A tryptophan on a strand of the target, a ferredoxin family protein, was the most distinctive residue of this binding site. Around it lay a helical tyrosine, a few amide side chains and loops carrying both nonpolar and acidic residues. The binder was a 120-residue nanobody. All structures and binding changes described here were computed, and none was measured in the lab.

Target sequence: MSEEKLYAGIPRREIPWYPRINYELCIGCGQCYNFCPHGVYEWDEEKDRPVVVNPYECVIGCVACGKICDQDAISFPKKEEINDLIKRLREKYAHEKGGSGPGG

Starting nanobody: QVQLQESGGGLVQAGGSLRLSCAASGSSFHILNMGWYRQAPGKQRELVAHSHSSGRTYYADSVKGRFTISRDNAKNTVYLQMNSLKPEDTAVYYCNAFVRYSKGRMGSYWGQGTQVTVSS

Predicted starting complex, target first:
Amino acid sequence: MSEEKLYAGIPRREIPWYPRINYELCIGCGQCYNFCPHGVYEWDEEKDRPVVVNPYECVIGCVACGKICDQDAISFPKKEEINDLIKRLREKYAHEKGGSGPGG
Amino acid sequence: QVQLQESGGGLVQAGGSLRLSCAASGSSFHILNMGWYRQAPGKQRELVAHSHSSGRTYYADSVKGRFTISRDNAKNTVYLQMNSLKPEDTAVYYCNAFVRYSKGRMGSYWGQGTQVTVSS
């Protein structure tokens, strides 16, 4: 059974919180892969670098792998922008769940 | 568990050379990459050089042309040849290794550090 992952009633896929890797800065040290317990990363052995393969397993608000990266190669969206998006999406899905038509 | 043993540090005069070694030991692992970091008192740790199993290498700008990283995969050992040493190279040098175990799990490990002191 495959149910869509939700965050506070919102489909998780609609919230773009996950690490983004600047491969111009990444040296392939493996520390981010080793640190994250959520399976966000896999390792590309041909290119000697981490790959974000499960972005929606990243815990919303978590920036730990970015703090660990000595090369500052990992970034996240601004928390304020994500919080604003979540507020809008929460209202959208509250209206759709509780109304006879789409809410706005 | 993988254990890293550094050696080769010491006191040397400016312009001199040292060779650091770092040997990895443990069971049922293979090394994906190894590197050297350094930390001077009151400063943040910085990457010095890094070597991947593919043969790719990286050097910090401050050491390019003076330091050379190399590997002996049969011994699970990485070396750092440090030439034309400057007082600014004085630091504790740490070895780091990123490994894959036979069960597919990966891990990152650090050595205890070795002191390099470059006098004028």

Residues were numbered sequentially along each chain, without an antibody scheme. In the starting model, Phe98 and Met106 of the nanobody's CDR3 lay against target Tyr33 and Trp43, and Arg100 paired with target Glu45. CDR2 faced target Ile27 and Asp48, while Asn33 of CDR1 met target Gly28 and Cys29. Each mutant was built on and compared with the baseline, meaning the best design up to that point.

With S53T and S108D in the sequence, predicted affinity was far lower. Ser53 in CDR2 had only grazed target Asp48, whereas Ser108 in CDR3 had rested on target Asn34 and hydrogen-bonded to it through the backbone. The mutant could not be placed reliably. An added carboxylate may have suited this acidic site poorly, though the threonine could also have contributed.

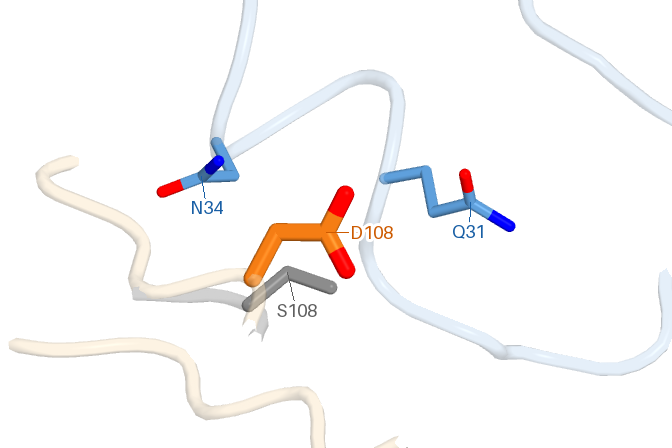
S108D near target Gln31 and Asn34, overlaid on the earlier pose, with the old side chain gray, the new one orange and target residues blue. The close-ups each come from a single predicted structure, whose polar contacts are dashed; the text goes by what most predictions agree on, which may be fewer bonds.

H52R with R100Y registered a steep decline from the baseline in predicted affinity. His52 in CDR2 had hydrogen-bonded to the backbone of target Ile27 and touched Gly28 and Asp48, and binder Arg100 had formed a salt bridge with target Glu45. No dependable pose emerged. A neutral tyrosine cannot maintain that charge pair, which was one plausible cost.

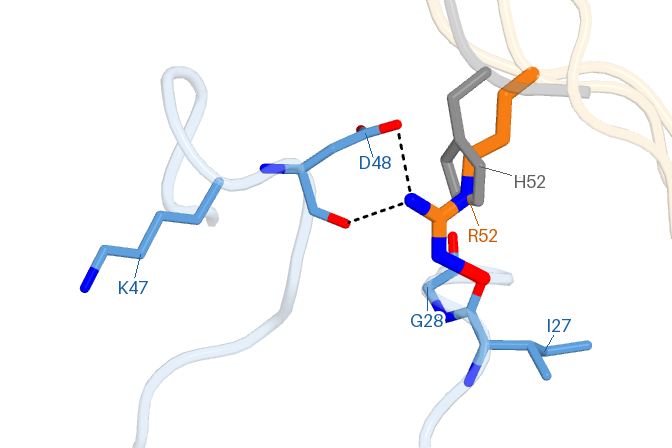
H52R beside target Ile27, Gly28, Lys47 and Asp48.

The mutant carrying H52D and Y58F was predicted to bind less tightly than the baseline. Both CDR2 residues had contacted target Ile27, and their replacements had no trustworthy placement. Phenylalanine keeps the ring of tyrosine, so repulsion between the new aspartate and target Asp48 seemed the likelier cause, although neither mutation was tested alone.

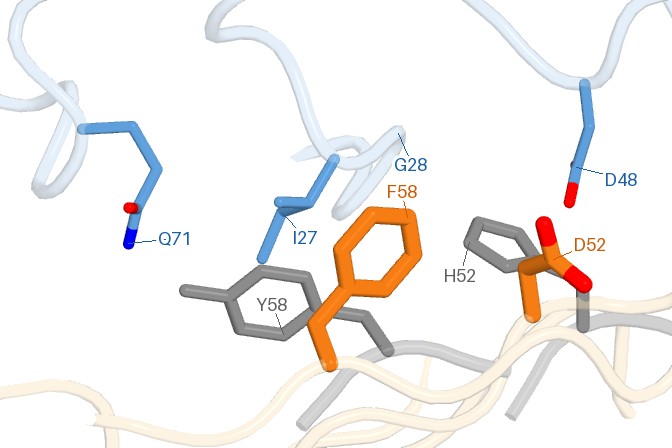
H52D and Y58F with target Ile27, Gly28, Asp48 and Gln71.

The computed effect of S54N and R56Q on binding was detrimental. These CDR2 residues had shared target Asp48, the serine through a hydrogen bond and the arginine through a salt bridge. The new pose was uncertain. Amides can still donate hydrogen bonds, but the missing positive charge may have weakened the attraction.

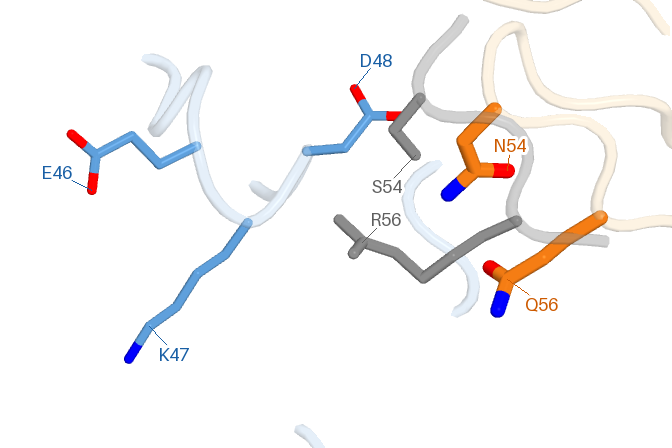
S54N and R56Q near target Glu46, Lys47 and Asp48.

The takeaway for R56Y with M106L was that predicted binding deteriorated sharply. Binder Arg56 again gave up the charge that had paired with target Asp48. At binder position 106, a shorter, branched leucine may have followed the rings of target Tyr33 and Trp43 less well than flexible methionine, but there was no reliable pose to check this against.

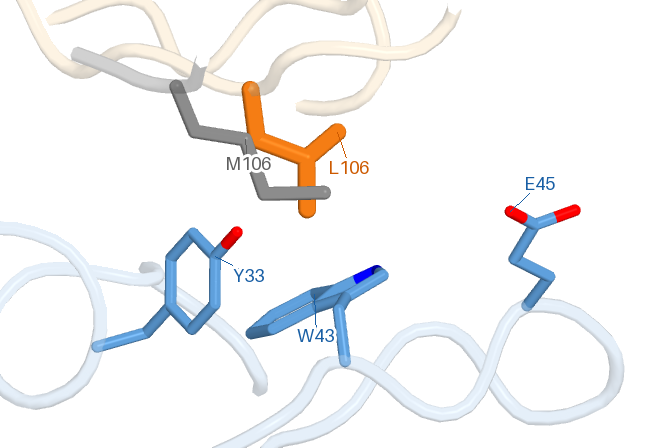
M106L with target Tyr33, Trp43 and Glu45.

For K103E with M106Y, predicted affinity was flagged as up. Binder Tyr106 kept the methionine's contacts with target Tyr33 and Trp43, and it also lay against target Glu45 and hydrogen-bonded to it. A ring tipped with a hydroxyl is a natural match for an aromatic patch bordered by a carboxylate. Position 103, also in CDR3, made no lasting contact before or after, so the tyrosine offered the more visible explanation without being isolated as the cause. Both mutations entered the baseline.

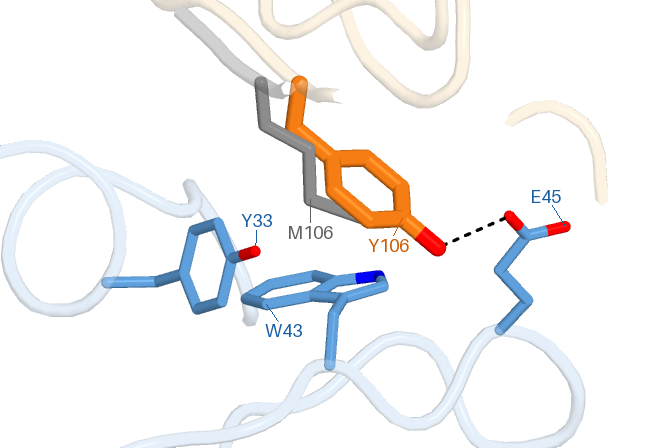
M106Y with target Tyr33, Trp43 and Glu45.

Once F98P and Y106R were introduced, expected affinity was much lower. Binder Phe98 had covered target Cys29, Gly30, Tyr33 and Trp43, sharing the aromatic pair with binder Tyr106. With both rings gone, the mutant found no convincing pose. Proline may also have distorted the CDR3 backbone.

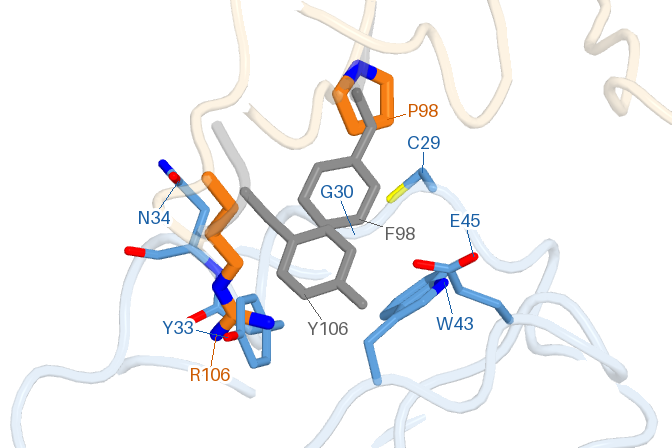
F98P and Y106R overlaid on the earlier pose, with target Cys29, Gly30, Tyr33, Trp43 and Glu45.

L32E with F98L marked a large drop from the baseline in computed affinity. Leu32 in CDR1 had leaned on target Glu45. The nanobody now adopted a different pose, with Glu32 against target Phe35 and Leu98 against target Phe35 and Ile68. Repulsion from Glu45 and the loss of a ring beside Trp43 could each have disfavored the original arrangement.

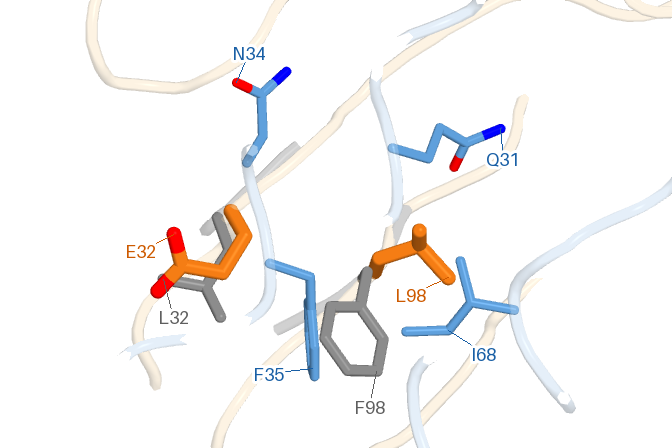
L32E and F98L near target Gln31, Asn34, Phe35 and Ile68, with the old binder overlaid on the new pose.

The complex with the Y106E and S108L mutant was modelled as far weaker than the baseline complex. Its geometry remained unsettled. Glutamate at binder position 106 would have put a negative charge next to target Glu45, where the tyrosine had made a hydrogen bond, and leucine at 108 may have crowded target Asn34.

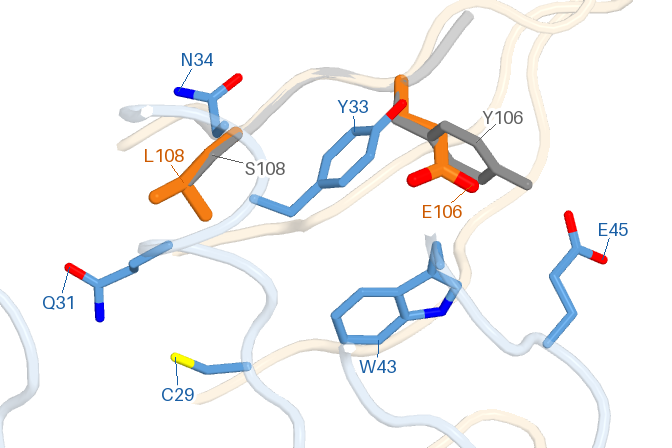
Y106E and S108L overlaid on the earlier pose, with target Gln31, Tyr33, Asn34, Trp43 and Glu45.

N96F and Y106V had a strongly unfavorable effect on predicted binding. Asn96, at the base of CDR3, had only brushed target Cys29, and the mutant could not be positioned with confidence. Valine was probably too short to span target Tyr33, Trp43 and Glu45 as the tyrosine had, while the bulky phenylalanine may have been hard to accommodate.

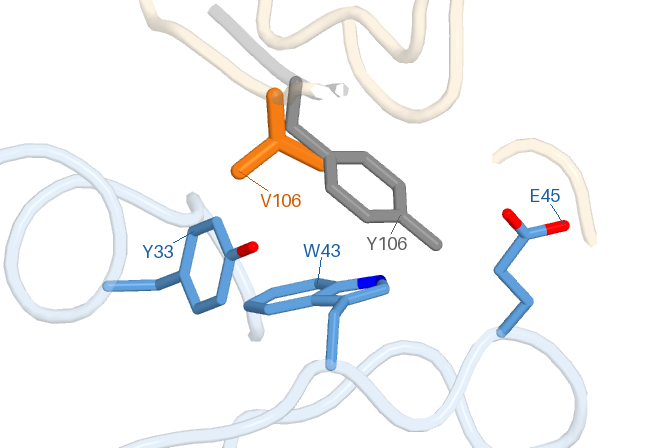
Y106V overlaid on the earlier pose, with target Tyr33, Trp43 and Glu45.

For N33I with R100Y, the upshot was that predicted binding worsened. Binder Asn33 had hydrogen-bonded to the backbone of target Gly28, and Arg100 had paired with target Glu45. In a changed pose, Ile33 met target Gln31, Asn34 and Phe35, while Tyr100 lay on target Phe35 and Pro37 and hydrogen-bonded to His38. These contacts apparently did not make up for the original polar ones.

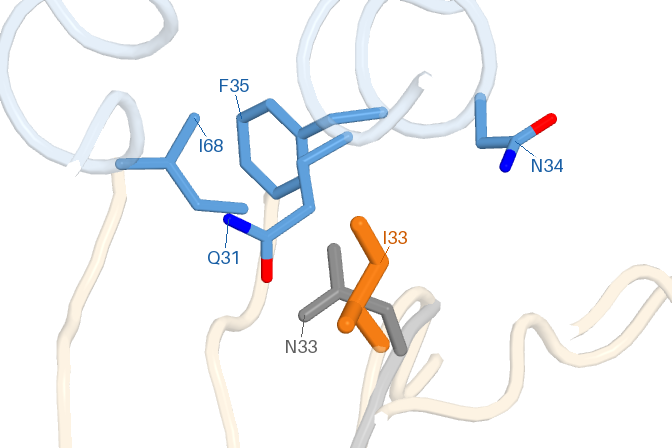
N33I near target Gln31, Asn34, Phe35 and Ile68, with the old binder overlaid on the new pose.

For L32R with H52N, the flag on predicted affinity pointed up. Where the leucine had simply touched target Glu45, binder Arg32 also hydrogen-bonded to its backbone and formed a salt bridge with target Asp48. Binder Asn52 kept none of the histidine's steady contacts. Elsewhere, binder Asn96 and Ser108 gained hydrogen bonds to target Gln31 and Arg100 settled against Glu45, while binder Tyr37 left target Asp70. A long cation between two acidic residues was a plausible source of the gain, though the smaller residue at 52 may have made room for it. Both mutations were carried into the baseline.

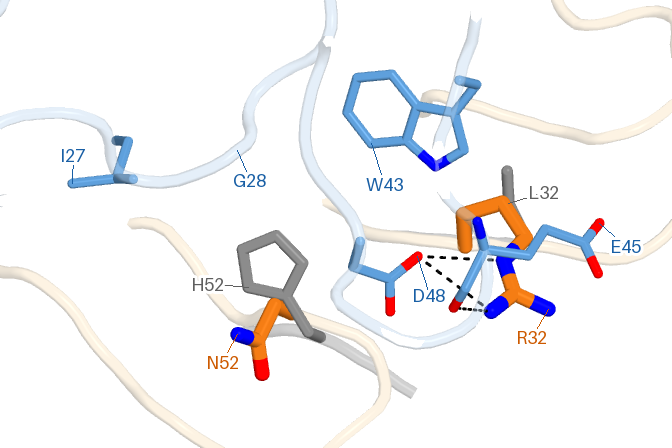
L32R and H52N with target Ile27, Gly28, Trp43, Glu45 and Asp48.

With T57L and S102E in place, computed affinity was lower. Neither position, in CDR2 and CDR3 respectively, held a steady contact before or after. Binder Tyr37 and Ser53 gained hydrogen bonds, but Arg32, Asn33 and Leu47 lost their packing against target Glu45, Cys29 and Asp70. The contacts offered no direct explanation.

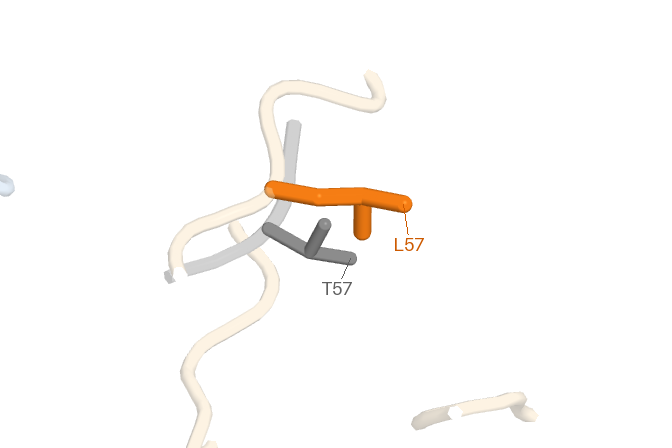
T57L, with no target residue near enough to be drawn.

S53H with Y106I showed a large decline from the baseline in expected affinity. Binder His53 preserved the hydrogen bond that the serine now made to target Asp48 and added further contact there. Ile106 still touched target Tyr33 and Trp43 but no longer reached Glu45. Binder Arg32 and Asn33 also lost packing, and Ser108 lost its backbone bond to target Asn34. This suggested that nonpolar bulk alone could not replace the tyrosine, although the histidine may have shared the blame.

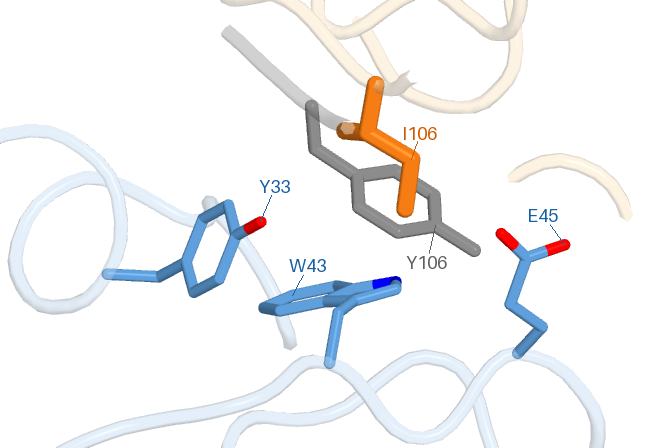
Y106I with target Tyr33, Trp43 and Glu45.

The R32K and R100Y mutant was predicted to hold the target much less tightly than the baseline did. The two arginines had supplied salt bridges to target Asp48 and Glu45, and no credible pose was found without them. Lysine retains the charge but lacks arginine's broad hydrogen-bonding group, and tyrosine drops the charge altogether, so either could have mattered.

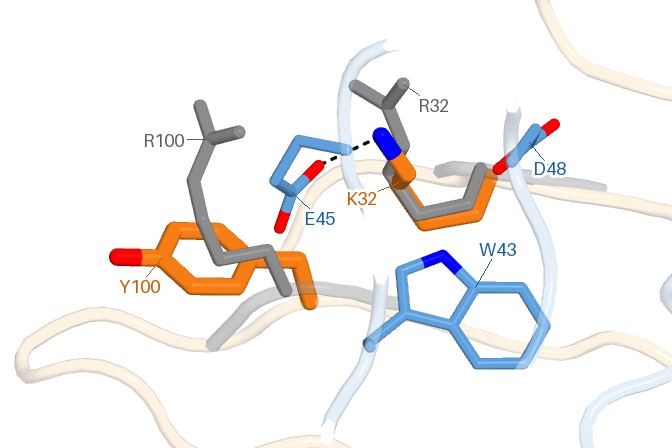
R32K and R100Y with target Trp43, Glu45 and Asp48.

The modelled effect of F98H and Y106S on binding was severely detrimental. Both original CDR3 rings had lain on target Tyr33 and Trp43. The mutant's placement was unreliable, but a more polar histidine and a small serine would probably have left that patch poorly covered.

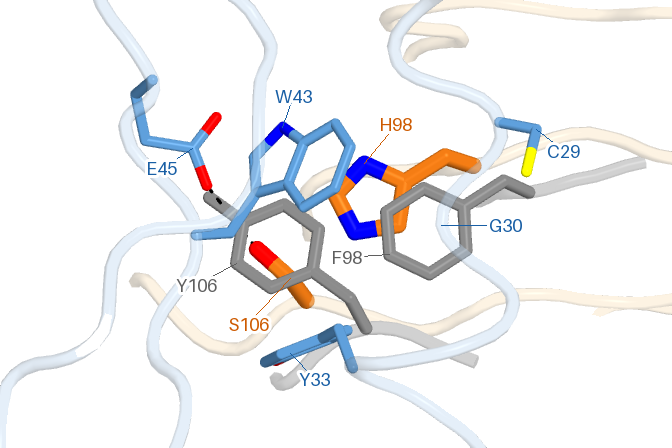
F98H and Y106S with target Cys29, Gly30, Tyr33, Trp43 and Glu45.

The takeaway for Y58R with F98I was that expected binding fell steeply. Tyr58 in CDR2 had rested on target Ile27 and Gln71, and Phe98 on target Gly30, Tyr33 and Trp43. No clear pose resulted. Exchanging flat rings for a charged chain and a branched aliphatic one may have spoiled the fit at both places.

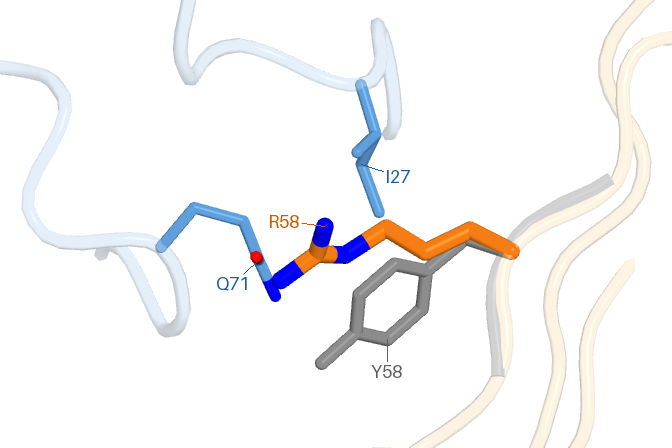
Y58R overlaid on the earlier pose, with target Ile27 and Gln71.

The best design overall carried L32R, H52N, K103E and M106Y. It was predicted to bind far better than the starting nanobody, with moderate confidence in the modelled interface.

Final nanobody: QVQLQESGGGLVQAGGSLRLSCAASGSSFHIRNMGWYRQAPGKQRELVAHSNSSGRTYYADSVKGRFTISRDNAKNTVYLQMNSLKPEDTAVYYCNAFVRYSEGRYGSYWGQGTQVTVSS

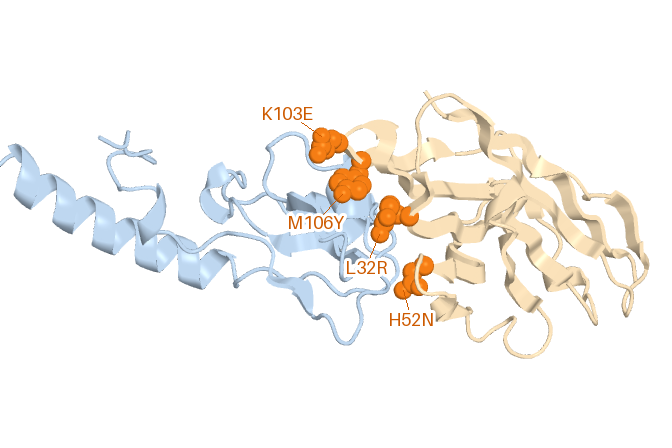
The whole final complex, with the target pale blue, the binder pale orange and side chains that differ from the start as orange spheres.

Taken together, the predictions favored aromatic cover for target Tyr33 and Trp43, supplied by binder Phe98 and by Tyr106, which also hydrogen-bonded to target Glu45. They favored arginines at binder positions 32 and 100, opposite target Asp48 and Glu45. Around this core, small polar binder residues made hydrogen bonds: Asn33 to the target's Gly28 backbone, Ser53 to Asp48, Asn96 to Gln31, and Ser108 to Gln31 and Asn34. The rings of binder His50 and Tyr58 covered target Ile27, and framework Leu47 touched target Asp70. Binder Asn52 and Glu103 were retained without steady contacts.

Because mutations came in pairs, each positional preference remained an inference. The predictions disfavored mutants that removed Phe98 or Arg100, put a small, branched or charged residue at 106, enlarged Ser108, or set a carboxylate beside target Glu45 or Asp48.